The surface this binder covers combines a hydrophobic patch, exposed backbone at the ends of helices, and an acidic tail, with charged side chains scattered nearby. It belongs to a BRCT domain-containing protein from Photobacterium, and the sequence here may be just one domain of it.

Target: MSELICVYRNNEGFVSVLSLRNTSHNEPYIQGWCERFKAPRTLRIERIINTFDTLQDANDYLNNFDPDEIVSPSQRKALSASTFDVHFTGFKKADKTQLTEIAKANGMTVRGEVTKNLNVLCYGYNAGQKKLEKALDQGCIILNEPQFTALIETGEIPEE

Starting design, a three-helix minibinder of 73 residues: LRIRFSRRNRRRLRRILQGLVEEADKVTDEAVEEIYEELMAMVRGEENGPKLAEWLFNMLMRRLEEARARRRQ

Modelled complex:
């Protein structure tokens, strides 16, 4: 049984903790299952900052990072210029239109599909499994409609 | 659901929002920067965290400006 718990710097330079199960090593990549996202994940070995025995050790290590090492001033500038993208799937046309208007009014960009840099997938009753899997594979925040409403109203993302 | 706020962080976010609305005319630039750093701390370790924190920050700033605008009426 192979597991990888690491602190990882992604292609945008953001530092995070990742935990993968059933890893396989294919230089320059390590692939495994990300339990947090319920999806496969491929990491570039060169971007792994350090590995750890437990999630607690990884989080403790990350807590010692200077905030500027997590998001640098230049990354903060790029981040402020970026969009926060949402896609709605599995809704009736009228409901999707209403949700789209709400998202736009609250500083989100609505996409017609699961795009490369999508941040949120909000699913309804008729959502396709393939689209949900694609969003999970990319690390999107996956929300149902009540959770989306809570995010808009309070900024909260419910546990679980 | 991939990024989770603990019960403590959810309460903290509610407190920040309430303070911005109730004390809008007293909010300094220093306080705004402290809020940004706090949001980044809440999402620390999450790969999508920085973009969520940026969106949350902008949402809070919109609420602050709305509260300030109401007082100017």
């Amino acid at each position: 049984m192979s597991e990888l718990i690491c602190v990882y710097r992604n292609n945008e330079g953001f530092v995070s903790v990742l935990s993968l199960r059933n890893t396989s090593h294919n230089e320059p990549y390590i692939q495994g299952w990300c339990e947090r996202f319920k999806a496969p994940r491929t990491l570039r070995i060169e971007r792994i900052i350090n590995t750890f025995d437990t999630l607690q050790d990884a989080n403790d290590y990350l807590n010692n990072f200077d905030p500027d090492e997590i998001v640098s001033p230049s990354q903060r500038k790029a981040l402020s210029a970026s969009t926060f993208d949402v896609h709605f799937t599995g809704f009736k046309k009228a409901d999707k239109t209403q949700l789209t208007e709400i998202a736009k009014a609250n500083g989100m960009t609505v996409r017609g599909e699961v795009t490369k840099n999508l941040n949120v997938l909000c699913y309804g009753y008729n959502a396709g499994q393939k689209k949900l899997e694609k969003a999970l594979d990319q690390g999107c925040i996956i929300l149902n409609e009540p959770q989306f409403t809570a995010l808009i109203e309070t900024g909260e993302i419910p546990e679980e | 659901l991939r990024i989770r706020f603990s019960r403590r962080n959810r309460r903290r976010l509610r407190r920040i929002l309430q303070g911005l609305v109730e004390e809008a005319d007293k909010v300094t630039d220093e306080a705004v920067e402290e809020i940004y750093e706090e949001l980044m701390a809440m999402v620390r370790g999450e790969e999508n965290g920085p973009k969520l924190a940026e969106w949350l920050f902008n949402m809070l700033m919109r609420r602050l400006e709305e509260a300030r605008a109401r007082r100017r009426q």

The binder's third helix lays L52 and W55 on the hydrophobic patch around target F84, while its first helix runs beside the tail. All structures and changes in binding come from computation, not from measurement. Each mutant is built on, and compared with, the best design so far: the current lead.

## Mutant 1: L17R

L17, in the binder's first helix, only grazes target E153. What does arginine do here?

Prediction: The modelled interaction gets stronger, and this becomes the current lead. R17 rests on target T154, hydrogen-bonds to its backbone and forms a salt bridge with target E156. A long, positive side chain seems to suit this acidic stretch.

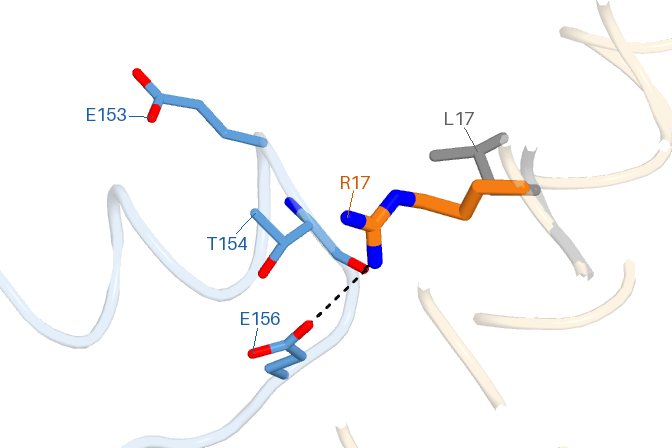
L17R, with the old side chain gray, the new one orange, and target E153, T154 and E156 blue. Dashes in these pictures mark polar contacts in a single prediction; the text follows the consensus of the predictions, so the two can differ.

## Mutant 2: E33K/E46R/W55F

Binder E33 and E46 form salt bridges with target R76 and R36, respectively. W55 nestles among target F84, M108, L151 and I152 and hydrogen-bonds to the backbone of N106. How do two charge reversals and a smaller ring fare?

Prediction: They are computed to be highly unfavorable, and no reliable binding pose emerges. Charge repulsion and the loss of tryptophan's bulk and hydrogen bond are plausible causes, but cannot be separated here.

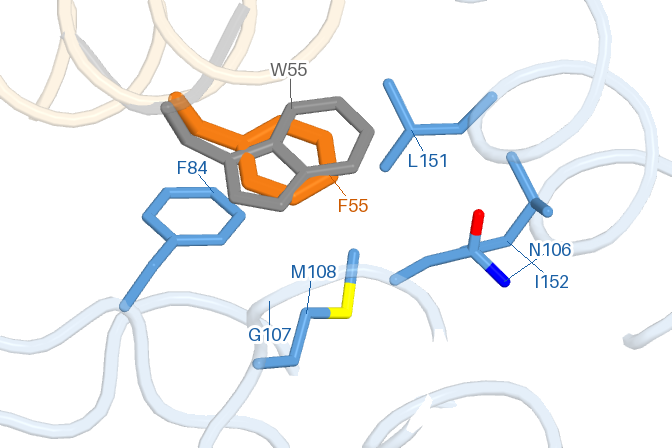
W55F laid onto the earlier pose, among target F84, N106, M108, L151 and I152.

## Mutant 3: L1V/E33D/P50M

Binder L1 touches target F37, E33 pairs with target R76, and P50, early in the third helix, sits against target F14 and L79. What happens when all three change?

Prediction: The modelled interaction gets much weaker. The binder shifts, V1 and M50 find no lasting partners, and D33 merely brushes target T42. Losing proline's compact fit or glutamate's reach may contribute.

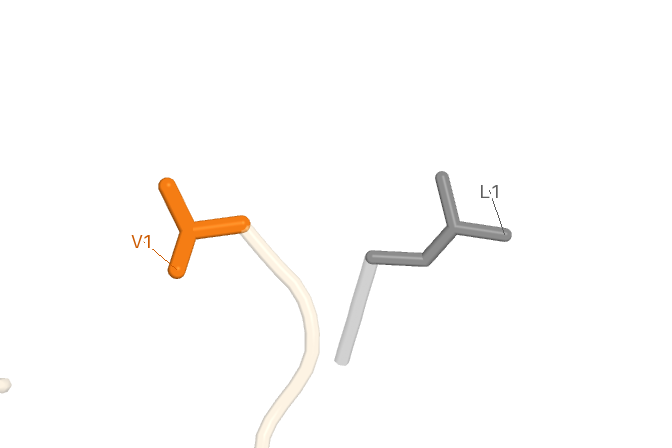
L1V, with the old binder laid onto the new pose and no target residue close enough to draw.

## Mutant 4: Y36F

Y36, in the binder's second helix, leans on target R76. Does its hydroxyl matter?

Prediction: The replacement is predicted to be harmless, but offers no gain and is not kept. In a shifted pose, F36 meets target Q31 and P40. Binder E33 loses its salt bridge, perhaps offset by new hydrogen bonds from K51 to target S82 and T83.

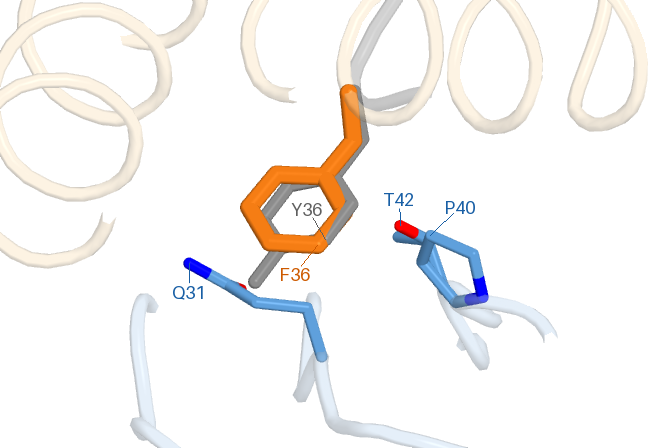
Y36F near target Q31, P40 and T42, with the old binder laid onto the new pose.

## Mutant 5: A41E

A41, also in the second helix, has no consistent contact with the target. What does a negative charge do there?

Prediction: It is computed to be unfavorable. E41 finds no partner either, while the binder moves, separating E33 from target R76 and R44 from target L62 and N63. The effect appears indirect.

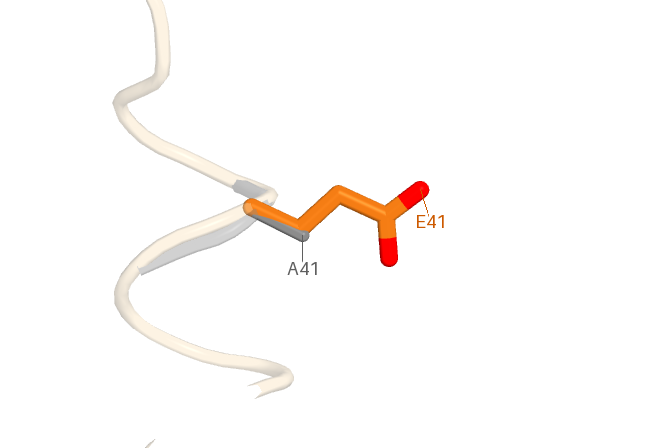
A41E, with the old binder laid onto the new pose and no target residue in drawing range.

## Mutant 6: I3F

In the binder's opening loop, I3 lies against target I141. How does an aromatic ring compare?

Prediction: The replacement is predicted to be helpful and joins L17R in the current lead. F3 rests on target I157 instead, and binder R14 and N48 settle against target E156 and N119, respectively. The larger ring may reach a hydrophobic part of the tail more easily.

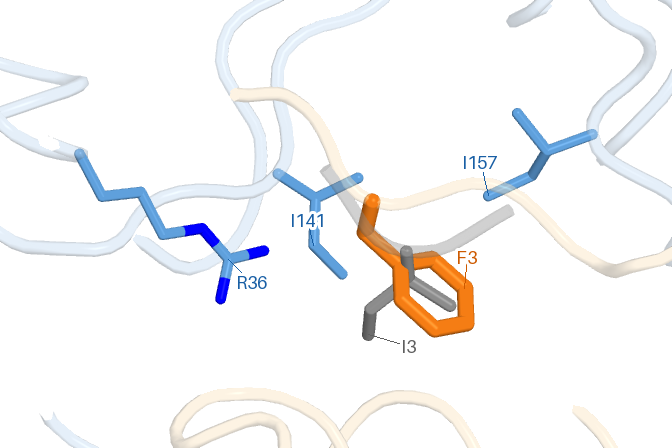
I3F with target R36, I141 and I157.

## Mutant 7: R17L

Binder R17 holds target T154 and E156. With F3 in place, what follows from restoring leucine?

Prediction: The modelled interaction gets weaker, so R17 stays. L17 only skims target E153 and T154. The likely reason is that leucine's side chain can supply neither the hydrogen bond nor the salt bridge.

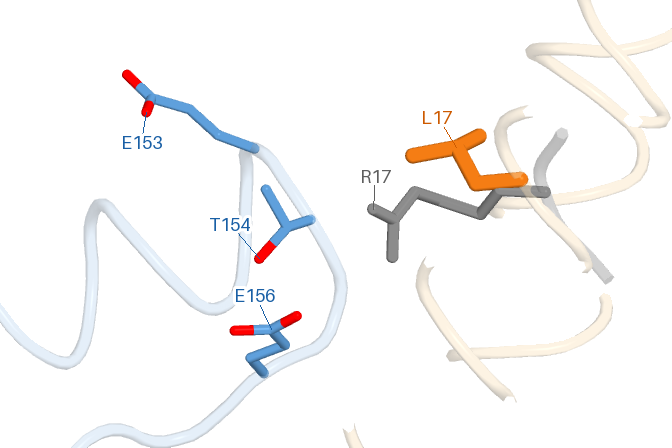
R17L beside target E153, T154 and E156.

## Mutant 8: N48Q

At the start of the binder's third helix, N48 touches target I141 and hydrogen-bonds to target N119 and the G139 backbone. Does a longer amide make a difference?

Prediction: Computed binding is essentially unchanged, and the current lead stands. Q48 makes the same contacts, suggesting that either length fits.

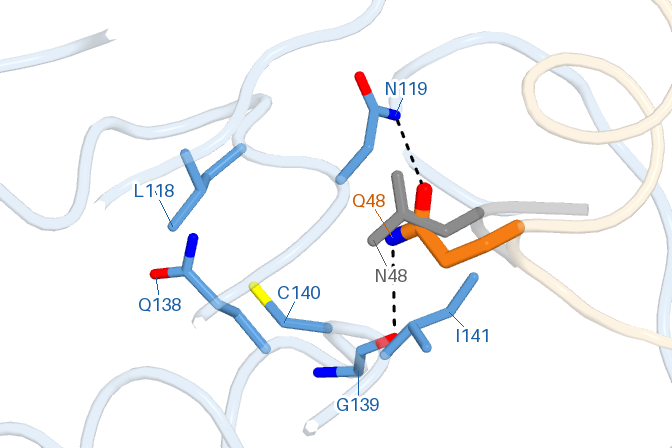
N48Q among target N119, G139, C140 and I141.

## Mutant 9: L13F/Y36F/E47R

Binder L13, in the first helix, covers target G155 and E156. Y36 meets target R76, and loop residue E47 pairs with target R41. What do these replacements do together?

Prediction: The combination is predicted to be harmful. The pose changes: F13 keeps the same neighbors, F36 comes away, and R47 hydrogen-bonds to the backbone of target Q138. Y36F alone was neutral on an earlier lead, so the broken salt bridge is a reasonable but unproven suspect.

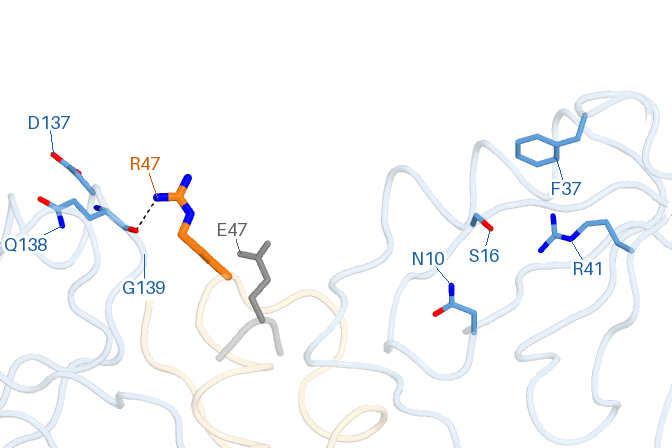
E47R with target residues including R41, D137 and Q138.

## Mutant 10: R17L/A24V/D29E

Binder R17 engages target T154 and E156, whereas A24 and D29, in the first and second helices, have no regular target partners. How does this trio fare?

Prediction: It is computed to be strongly unfavorable. L17 retains only a glancing contact with target T154. The drop exceeds that of R17L alone, implicating one or both companions, but neither engages the target and the contacts leave the extra cost unclear.

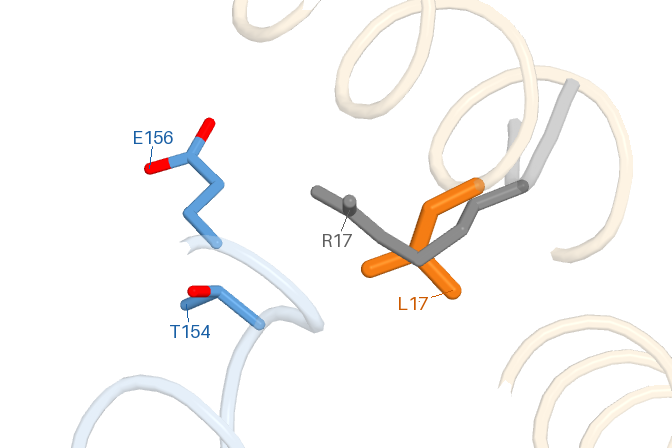
R17L next to target T154 and E156.

## Mutant 11: R44Q

R44, in the loop before the binder's third helix, rests on target L62 and I70. What if it becomes shorter and neutral?

Prediction: The modelled interaction holds about level, and the replacement is not kept. Q44 disengages, the binder shifts, and its residues 45 to 47 lose a backbone hydrogen bond and their salt bridges. The contacts do not explain why this costs so little.

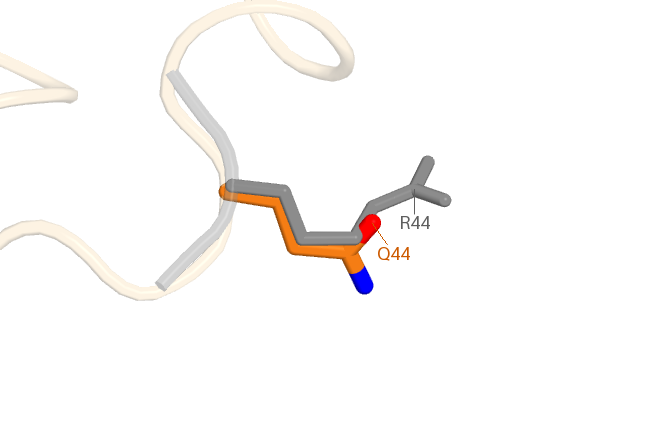
R44Q, with the old binder laid onto the new pose and no target residue near enough to show.

## Mutant 12: W55I

Binder W55 occupies the patch formed by target F84, M108, L151 and I152, hydrogen-bonding to the N106 backbone. How does a different hydrophobic residue do?

Prediction: Isoleucine is predicted to be very harmful, leaving no dependable placement for the binder. As this replacement comes alone, it points directly to W55, whose broad ring and hydrogen-bond donor probably anchor the helix.

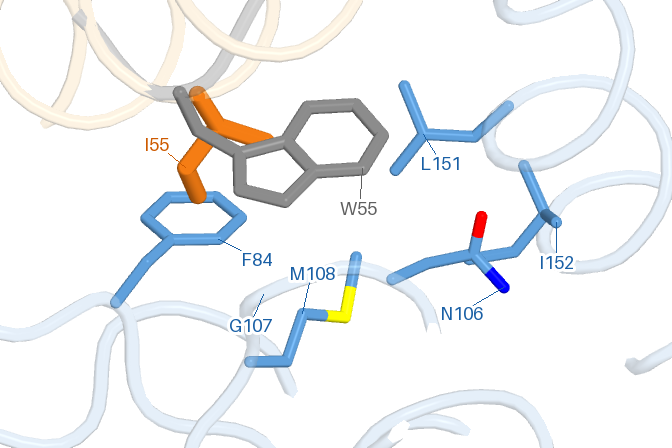
W55I laid onto the earlier pose, among target F84, N106, M108, L151 and I152.

## Mutant 13: E37V/A41E/N48Q

E37 and A41, in the binder's second helix, lack stable target contacts, while N48 meets target N119, G139 and I141. What comes of changing them together?

Prediction: The modelled interaction gets stronger, and all three enter the current lead. Q48 keeps the hydrogen bonds and now also presses against target G139 and C140, while V37 and E41 stay off the interface. Separately, A41E was unfavorable on an earlier lead and N48Q was neutral, so the gain may come from E37V or from the combination.

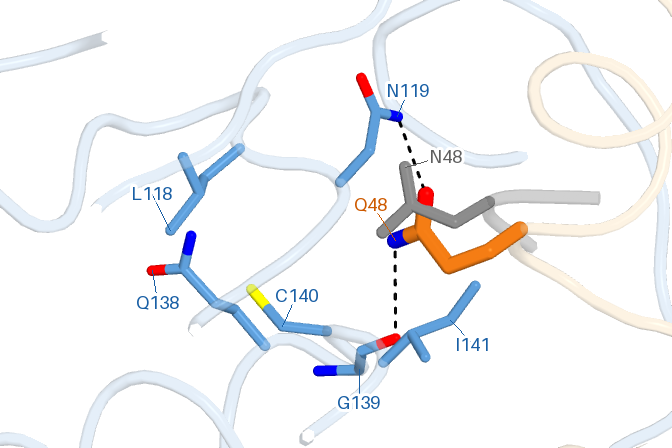
N48Q with target L118, N119, Q138, G139, C140 and I141.

## Mutant 14: L13M

Binder L13 lies over target G155 and E156. Does a more flexible side chain change anything?

Prediction: Methionine is predicted to be harmless but no better, so leucine remains. M13 covers the same residues, suggesting that either nonpolar side chain serves.

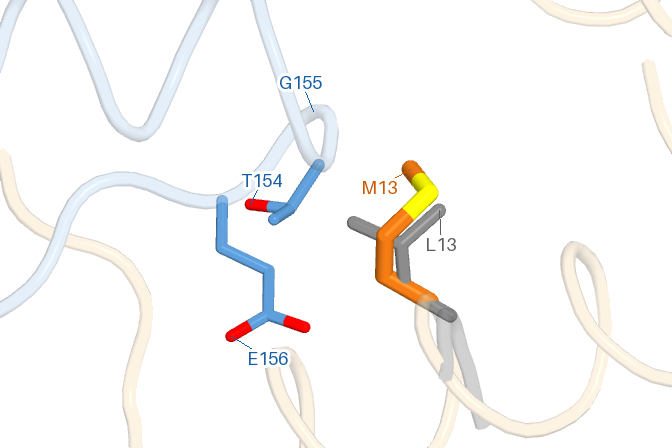
L13M beside target T154, G155 and E156.

## Mutant 15: E33Q/G45N/E46W

Binder E33 and E46 pair with target R76 and R36, and G45 makes a backbone-to-backbone hydrogen bond with target V17. What happens with less charge and a bulkier loop?

Prediction: The modelled interaction gets weaker. The binder moves and those bonds disappear. Q33 grazes target N22 and W33, N45 has no firm contact, and W46 skims target G139 to I141. Lost charge pairing or an altered loop shape could be responsible.

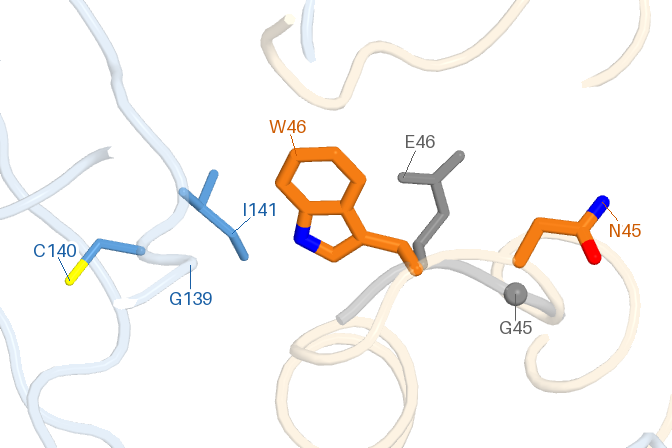
E46W and G45N with target G139, C140 and I141, the old binder laid onto the new pose.

## Mutant 16: E34A

E34, in the binder's second helix, makes no sustained contact with the target. What does trimming it do?

Prediction: The change is computed to be neutral and is not adopted. A34 also stays clear of the target, which probably explains the indifference.

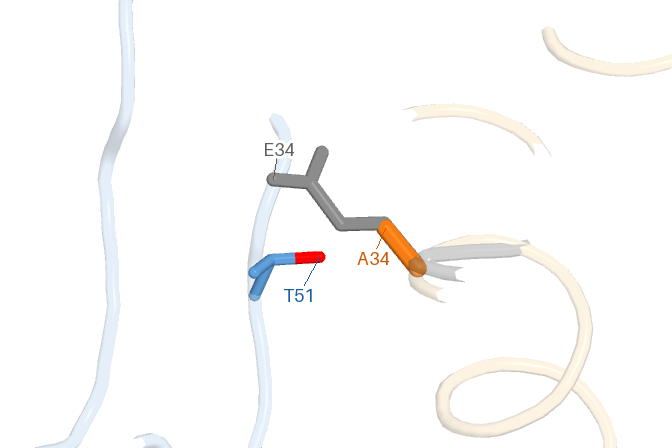
E34A with target T51, the old binder laid onto the new pose.

## What the target wants

The best design is mutant 13, which carries I3F/L17R/E37V/A41E/N48Q and is predicted to bind far better than the starting design.

Final design: LRFRFSRRNRRRLRRIRQGLVEEADKVTDEAVEEIYVELMEMVRGEEQGPKLAEWLFNMLMRRLEEARARRRQ

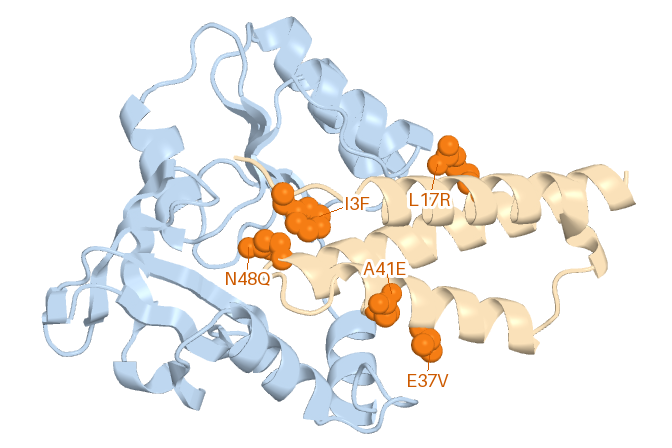
The final complex, with the target pale blue, the binder pale orange and side chains that differ from the start as orange spheres.

The predictions favor a binder anchored by its third helix, with tryptophan at position 55 on the patch around target F84 and nonpolar P50 and L52 alongside. Along the target's tail, they favor phenylalanine at binder position 3 against target I157, and arginine at 17 to reach target T154 and E156. Leucine or methionine serves at binder position 13, and either asparagine or glutamine supplies the hydrogen bonds at 48.

They argue against shrinking binder W55 or returning position 17 to leucine. Keeping the binder's G45, P50 and glutamates at 33, 46 and 47, which face target arginines, also looks prudent. That evidence is softer, since these residues change only in groups and some neutral mutants lose the salt bridges too. Even positions off the interface deserve care, because their predicted effects may depend on what changes with them.